The target is an SRPBCC family protein from Rhodobacterales.

Target sequence: MTRQITVTARYPRDADTVFDEAIHFGELVEAMKGIARYEGLPDGDVEEGRTYVVDITLFGLIKNPGHSMHVERLDPAARVIQSRERNRSVNRWDHTLSIQPDGEGCVWTDTVVIAADRMEGFTARFAAFVYTRRHRHRGAAAIETRVTPL

Starting minibinder sequence: NRNRRRYRRIFDFAERQLAKYRKRIARARAQVRAVAKNDDDDDDDDDDEYEKARQELEDLRMMLLLLQQFIADMARRVEETGDVDELEAKFEDD

The predicted pose of the binder on its target:
Amino acid sequence: MTRQITVTARYPRDADTVFDEAIHFGELVEAMKGIARYEGLPDGDVEEGRTYVVDITLFGLIKNPGHSMHVERLDPAARVIQSRERNRSVNRWDHTLSIQPDGEGCVWTDTVVIAADRMEGFTARFAAFVYTRRHRHRGAAAIETRVTPL
Amino acid sequence: NRNRRRYRRIFDFAERQLAKYRKRIARARAQVRAVAKNDDDDDDDDDDEYEKARQELEDLRMMLLLLQQFIADMARRVEETGDVDELEAKFEDD
């Protein structure tokens, strides 16, 4: 079964500045502190067309070796990043990040399409928690989370 | 036999990790109570401290629920596929 998680967050900062932060791997690592540890993730920024293979430990316990993250699209003009992720337990984790101007601030939307055979309950709840918590740690003014069957 | 020992080892490790999270939750709950007890002054820093403590407690409670859900989903998956190696690889460092 395939699920979609949509998390929308509002920031009182301009879209270009927020997008420039969002492409930095250091921001991901910081936002995931206390949840995940990454091994093999490079320093610097996300690069279009590149596949990153990392080892992820969740909750200090759950090993996900060889987690693949392919950056399919990085579009600074549109402020969009699209990636496709998977590992042995997750068949599909397609993530679209979009950051759009809204008045003097911006709206950051994460859309994740997930397929994980027999792991859908965990995976969908995990995604909803993680993307929401990332925005809380970043200081978002408002956060909305929605889970939709596909 | 070998598969029974593997299951026993994995479940023992998982139970230890759940117990660790329960202890972290107990400490976080105590911190919330401690900050609330000191919240009688007008310092805005105390309000921020209280909300940080409450949020830490809520995050830890959600992480425990997620771990429980993971264990339940993985156990069901192993029962259906017979892939004990996948389960063991998730907890291999123990």
């Amino acid at each position: 079964m395939t699920r979609q998680i949509t998390v929308t967050a509002r920031y009182p900062r301009d879209a270009d500045t927020v997008f420039d932060e969002a492409i930095h791997f250091g921001e991901l690592v910081e936002a995931m502190k206390g949840i995940a540890r990454y091994e093999g993730l490079p320093d610097g920024d996300v690069e279009e067309g590149r596949t990153y293979v990392v080892d992820i430990t969740l909750f200090g316990l759950i090993k996900n070796p060889g987690h693949s993250m392919h950056v399919e699209r990085l579009d600074p003009a549109a402020r969009v990043i699209q990636s496709r992720e998977r590992n042995r337990s997750v068949n599909r984790w397609d993530h679209t990040l979009s950051i759009q101007p809204d008045g003097e601030g911006c709206v950051w939307t994460d859309t994740v399409v997930i397929a994980a055979d027999r792991m859908e309950g965990f995976t969908a709840r995990f995604a909803a928690f993680v993307y929401t918590r990332r925005h809380r740690h970043r200081g978002a003014a408002a956060i909305e989370t929605r889970v939709t069957p596909l | 036999n070998r598969n029974r020992r593997r299951y026993r080892r994995i479940f023992d490790f998982a139970e230890r990790q759940l117990a660790k999270y329960r202890k972290r939750i107990a400490r976080a709950r105590a911190q919330v109570r401690a900050v609330a007890k000191n919240d009688d002054d007008d310092d805005d820093d105390d309000d921020d401290e209280y909300e940080k403590a409450r949020q830490e407690l809520e995050d830890l409670r959600m992480m425990l629920l997620l771990l429980q859900q993971f264990i339940a989903d993985m156990a069901r998956r192993v029962e259906e596929t017979g892939d004990v190696d996948e389960l063991e690889a998730k907890f291999e460092d123990d």

All structures and changes in binding described here are computed, not measured.

Engineered into the binder's second helix, the mutations L66V, Q69H and D73E greatly loosen predicted binding. Leu66 lies against the target's Phe59, Phe122, Arg125, Phe126 and Phe129, but the shorter valine no longer reaches Arg125 or Phe129. His69 and Glu73 give up hydrogen bonds to the target's Arg125 and Phe122 backbone, respectively. Any of these losses could contribute.

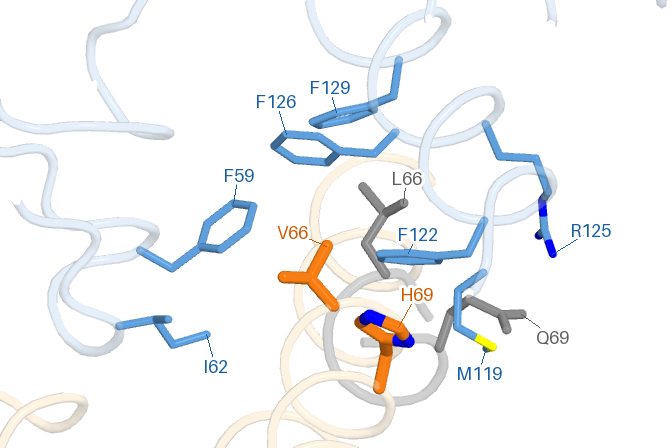
L66V and Q69H near the target's Phe122, Arg125 and Phe129, with old side chains gray, new ones orange and target residues blue. Dashes in these pictures mark polar contacts in a single prediction; the description keeps to bonds found in a majority of the models.

As for D59G and E80Q in the second helix, with K90R in the third, the binder ends up binding worse in the prediction. Glycine removes Asp59's salt bridges to the target's Arg133 and Arg136, Gln80 loses one to Arg118, and the binder shifts. Arg90 keeps most of lysine's hydrogen bonds, so the missing negative charges are the likelier cause.

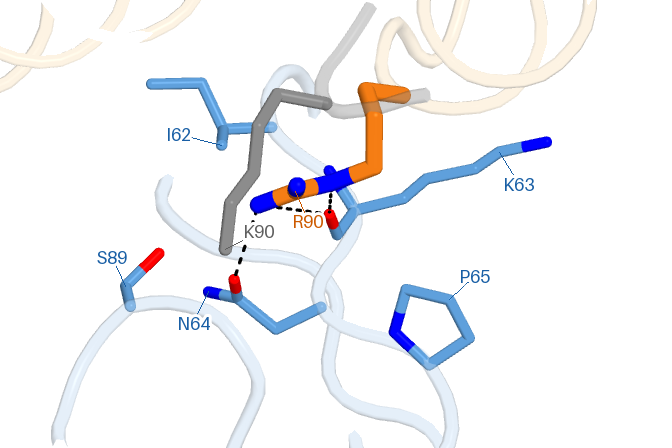
K90R beside the target's Lys63, Asn64 and Ser89.

With D59R introduced alone, the computed affinity falls sharply. The salt bridges from this position disappear, the new arginine sits near the target's like-charged Arg133, and the binder shifts again. New contacts with the target's Gly34 and Phe59 apparently cannot offset the charge reversal.

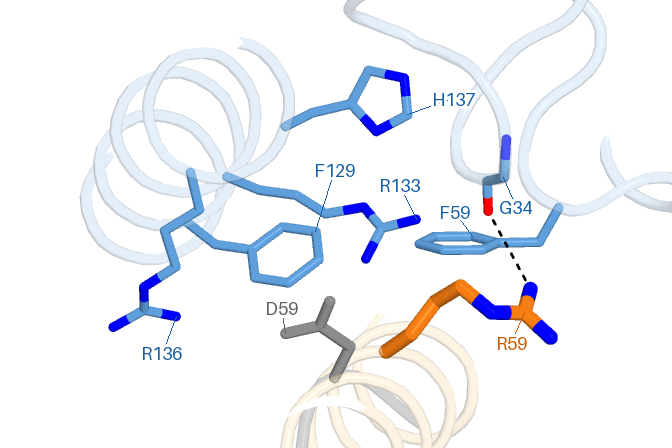
D59R among the target's Gly34, Phe129, Arg133 and Arg136.

The L66K, Q69M and E80R form of the binder is predicted to grip the target far less tightly. No reliable bound arrangement emerges, leaving no new contacts to interpret. Plausibly, Lys66 brings a charge into an aromatic patch, while Arg80 repels the target's Arg118.

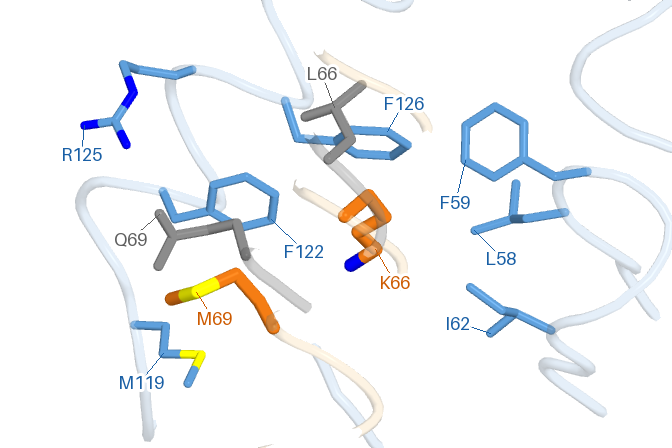
L66K and Q69M with the target's Phe59, Phe122, Arg125 and Phe126.

Introducing M62E, K90R and E92V raises predicted binding. In the second helix, Glu62 keeps methionine's contact with the target's Phe129 and adds a salt bridge to Arg125. In the binder's tail, Glu92 has no lasting contact, whereas Val92 rests on the target's strand at Leu61 and Lys63 and forms a backbone hydrogen bond with Leu61. Arg90 bonds as lysine does. Both new interactions look useful, though this step cannot divide the credit. The variant becomes the parent sequence.

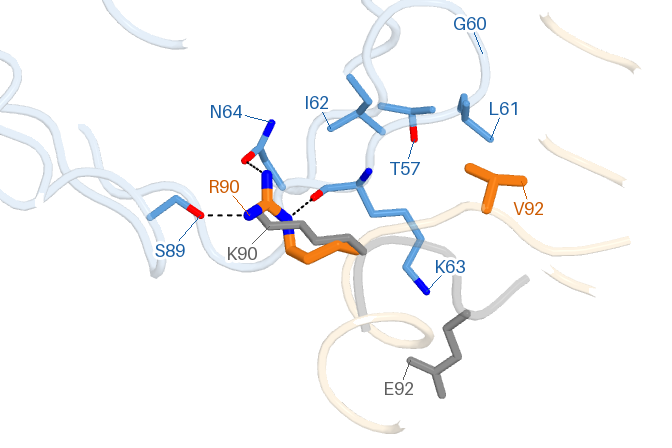
K90R and E92V along the target's Leu61, Lys63 and Asn64.

The L67A variant is likely to bind about as well as the parent sequence. Leu67, in the second helix, touches the target's Phe59, Leu61 and Ile62, while alanine only grazes Phe59 and Leu61. A side chain can evidently sit in the interface yet add little. The parent sequence keeps leucine.

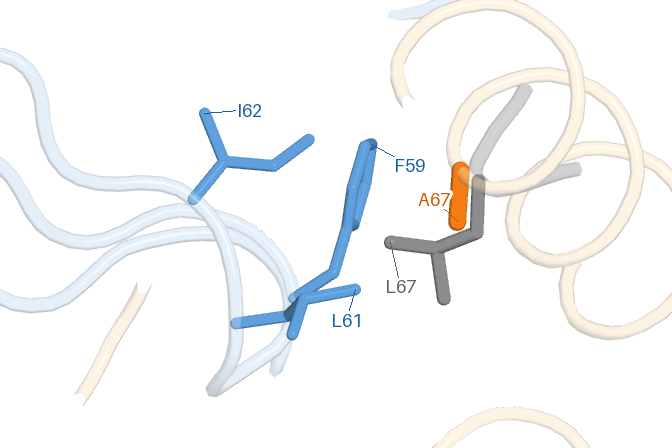
L67A facing the target's Phe59, Leu61 and Ile62.

Placed in the third helix, the E88K mutation loosens predicted binding. Both glutamate and lysine merely brush the target's Lys63, so direct contacts do not explain the result. Longer-range repulsion from this positively charged surface is one possibility.

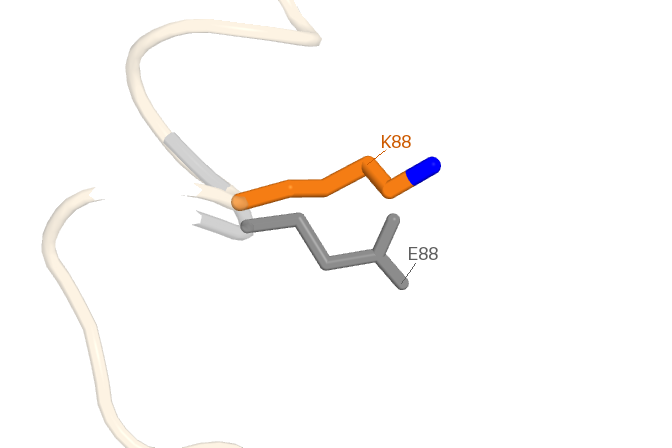
E88K, with no target residue close enough to be drawn.

As for F13Y, L67E and E88V, the modelled binder ends up binding worse. Tyr13, in the first helix, stays on the target's Leu61 and adds a hydrogen bond to the Gly60 backbone. Glu67 loses Leu61 and Ile62, and Val88 makes no lasting contact. Since alanine is tolerated at 67, a charge in this greasy spot may be the trouble, as may the loss of Glu88.

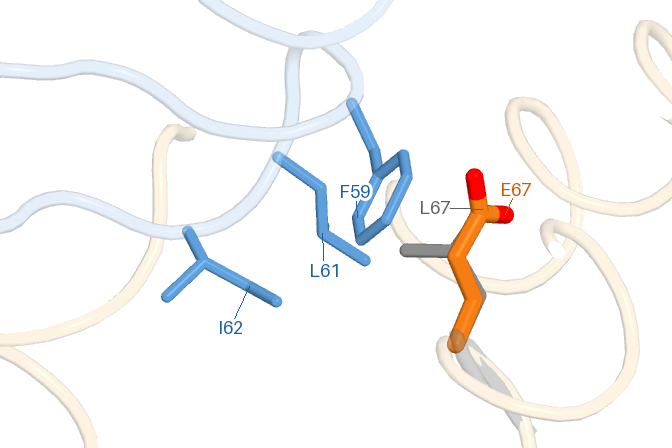
L67E near the target's Phe59, Leu61 and Ile62.

With Q17V, F70D and V92P introduced, the computed affinity falls steeply. Val17, in the first helix, gains contact with the target's Leu61. In the second helix, however, Asp70 loses the phenyl ring's contacts with the target's Met119 and Phe122. Proline has no amide hydrogen to donate, and the backbone bond from position 92 to Leu61 disappears, along with some hydrogen bonds from the binder's Arg90.

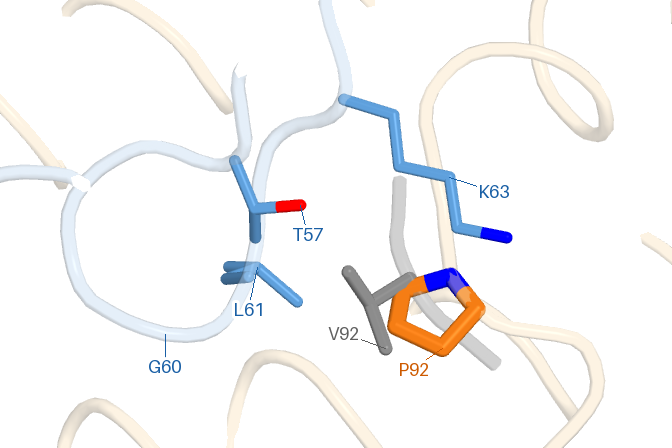
V92P beside the target's Gly60, Leu61 and Lys63.

The form carrying Q17V alone is predicted to grip the target more tightly. Gln17 only skims the target's Gly60 and Leu61, whereas valine settles against Leu61, probably a better nonpolar match. Q17V joins the parent sequence, and its benefit points to F70D, V92P or both as the cause of the previous loss.

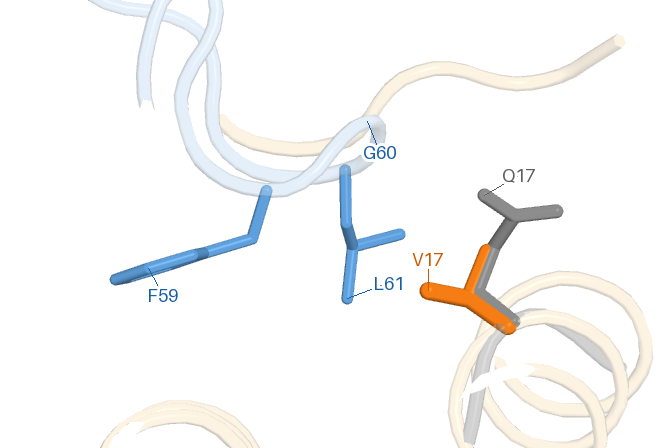
Q17V next to the target's Gly60 and Leu61.

Introducing L18F, D73F and E80R lowers predicted binding. Position 18, in the first helix, stays off the target. Phe73 keeps aspartate's contact with the target's Met119 and adds Arg118, but the binder's Gln69 and Met74 lose their contacts. Arg80 brings a positive charge near Arg118, where Glu80 now has no steady partner, so repulsion may contribute.

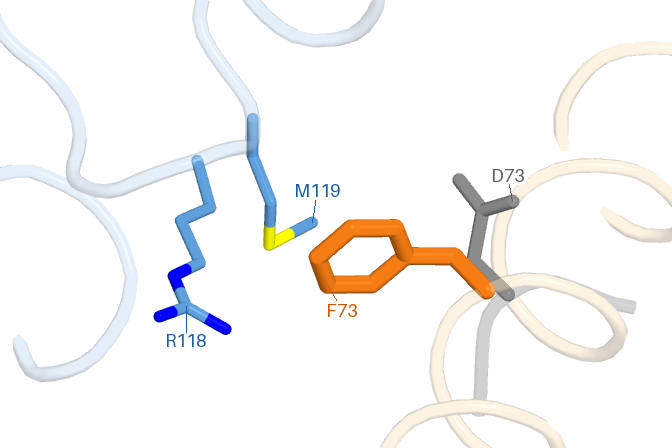
D73F against the target's Arg118 and Met119.

The A14N, D59M and L67Y variant is likely to bind far less avidly than the parent sequence. Asn14, in the first helix, loses alanine's contact with the target's Leu61. Met59 touches the target's Ile35, Phe129 and Arg133 but cannot form aspartate's salt bridge to Arg136. Bulky Tyr67 retains only Ile62, and the binder's Glu62 parts from Arg125. The damage may well be shared.

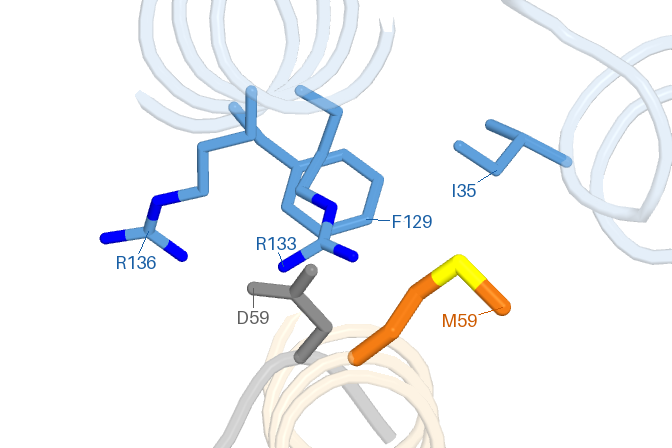
D59M among the target's Ile35, Phe129, Arg133 and Arg136.

Engineered into the parent sequence, D59E, L65I and F91A greatly loosen predicted binding. The longer Glu59 pairs with the target's Arg133 and Arg136 but leaves Phe129, while the binder's Glu62 switches from Arg125 to Arg136. In the second helix, Ile65 loses most of leucine's contact with Arg125, and in the tail, Ala91 loses phenylalanine's contact with Leu61. Keeping the charge at 59 does not rescue this combination, perhaps because so much packing is lost.

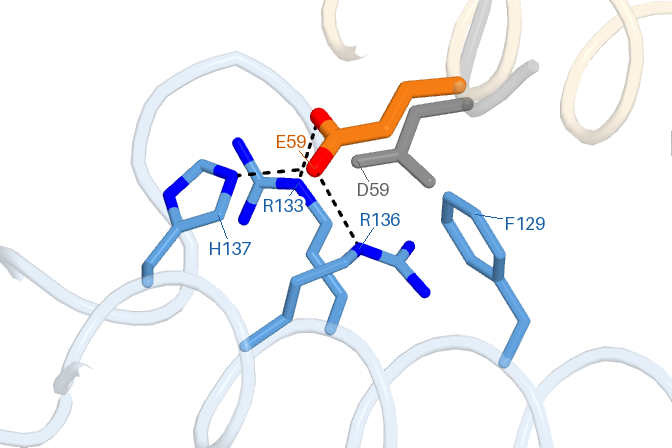
D59E near the target's Phe129, Arg133, Arg136 and His137.

As for L67A, now alongside Val17, the binder ends up with about the same predicted binding. Alanine again gives up most of leucine's contact with the target's Phe59, Leu61 and Ile62, reinforcing the view that bulk here is dispensable. The mutation is not carried forward.

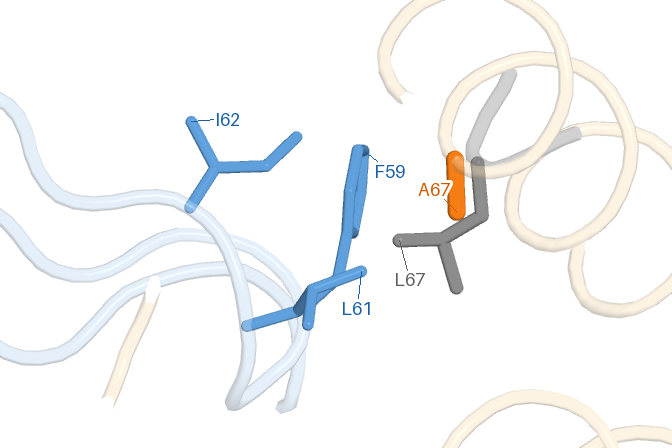
L67A beside the target's Phe59, Leu61 and Ile62.

With L65T, L67A and D73F introduced, the computed affinity holds steady. Thr65 touches the target's Arg125 as leucine does, Ala67 again makes only light contact, and Phe73 lies on Arg118 and Met119. Tolerance of D73F here suggests that L18F or E80R accounts for the earlier loss with that mutation. The parent sequence is unchanged.

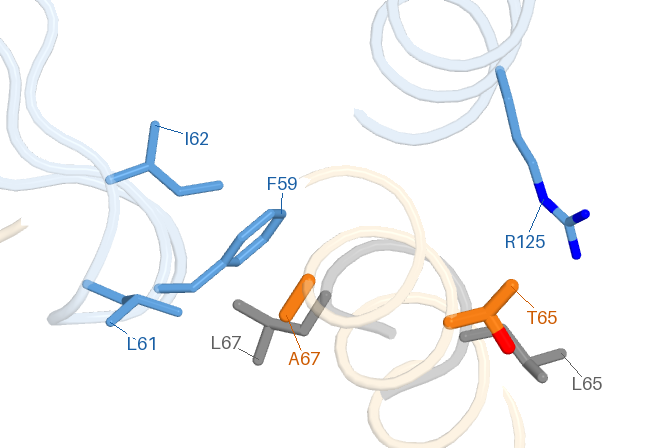
L67A and L65T with the target's Phe59, Leu61 and Arg125.

The best design carries Q17V, M62E, K90R and E92V. It has a confidently modelled interface and is predicted to bind better than the start.

Final sequence: NRNRRRYRRIFDFAERVLAKYRKRIARARAQVRAVAKNDDDDDDDDDDEYEKARQELEDLREMLLLLQQFIADMARRVEETGDVDELEARFVDD

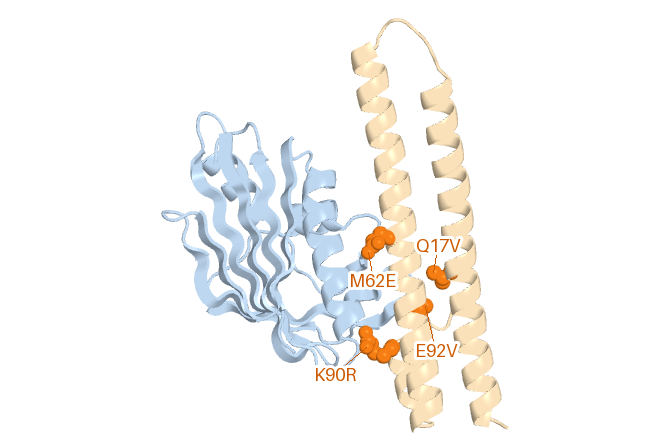
The final complex, with the target pale blue, the binder pale orange and side chains that differ from the start as orange spheres.

For this target, the predictions favor a nonpolar core flanked by acidic residues. The binder's Leu66 and Phe70 cover the target's phenylalanine-rich patch and Met119, though both are only ever changed alongside other positions. Asp59 and Glu62 meet the target's Arg136 and Arg125, and every variant that replaces Asp59 fares worse. Around the target's Leu61, the predictions favor nonpolar side chains: Val17 most clearly, with Phe13, Ala14, Phe91 and Val92. The backbone at binder positions 90 and 92 should remain free to hydrogen-bond with the target's strand.

Binder position 67 tolerates alanine, and positions 65 and 73 accept threonine and phenylalanine in combination with it. The predictions argue against positive charge at 59 and 88 and, less directly, against arginine at 80, charges at 66, 67 or 70, and proline at 92.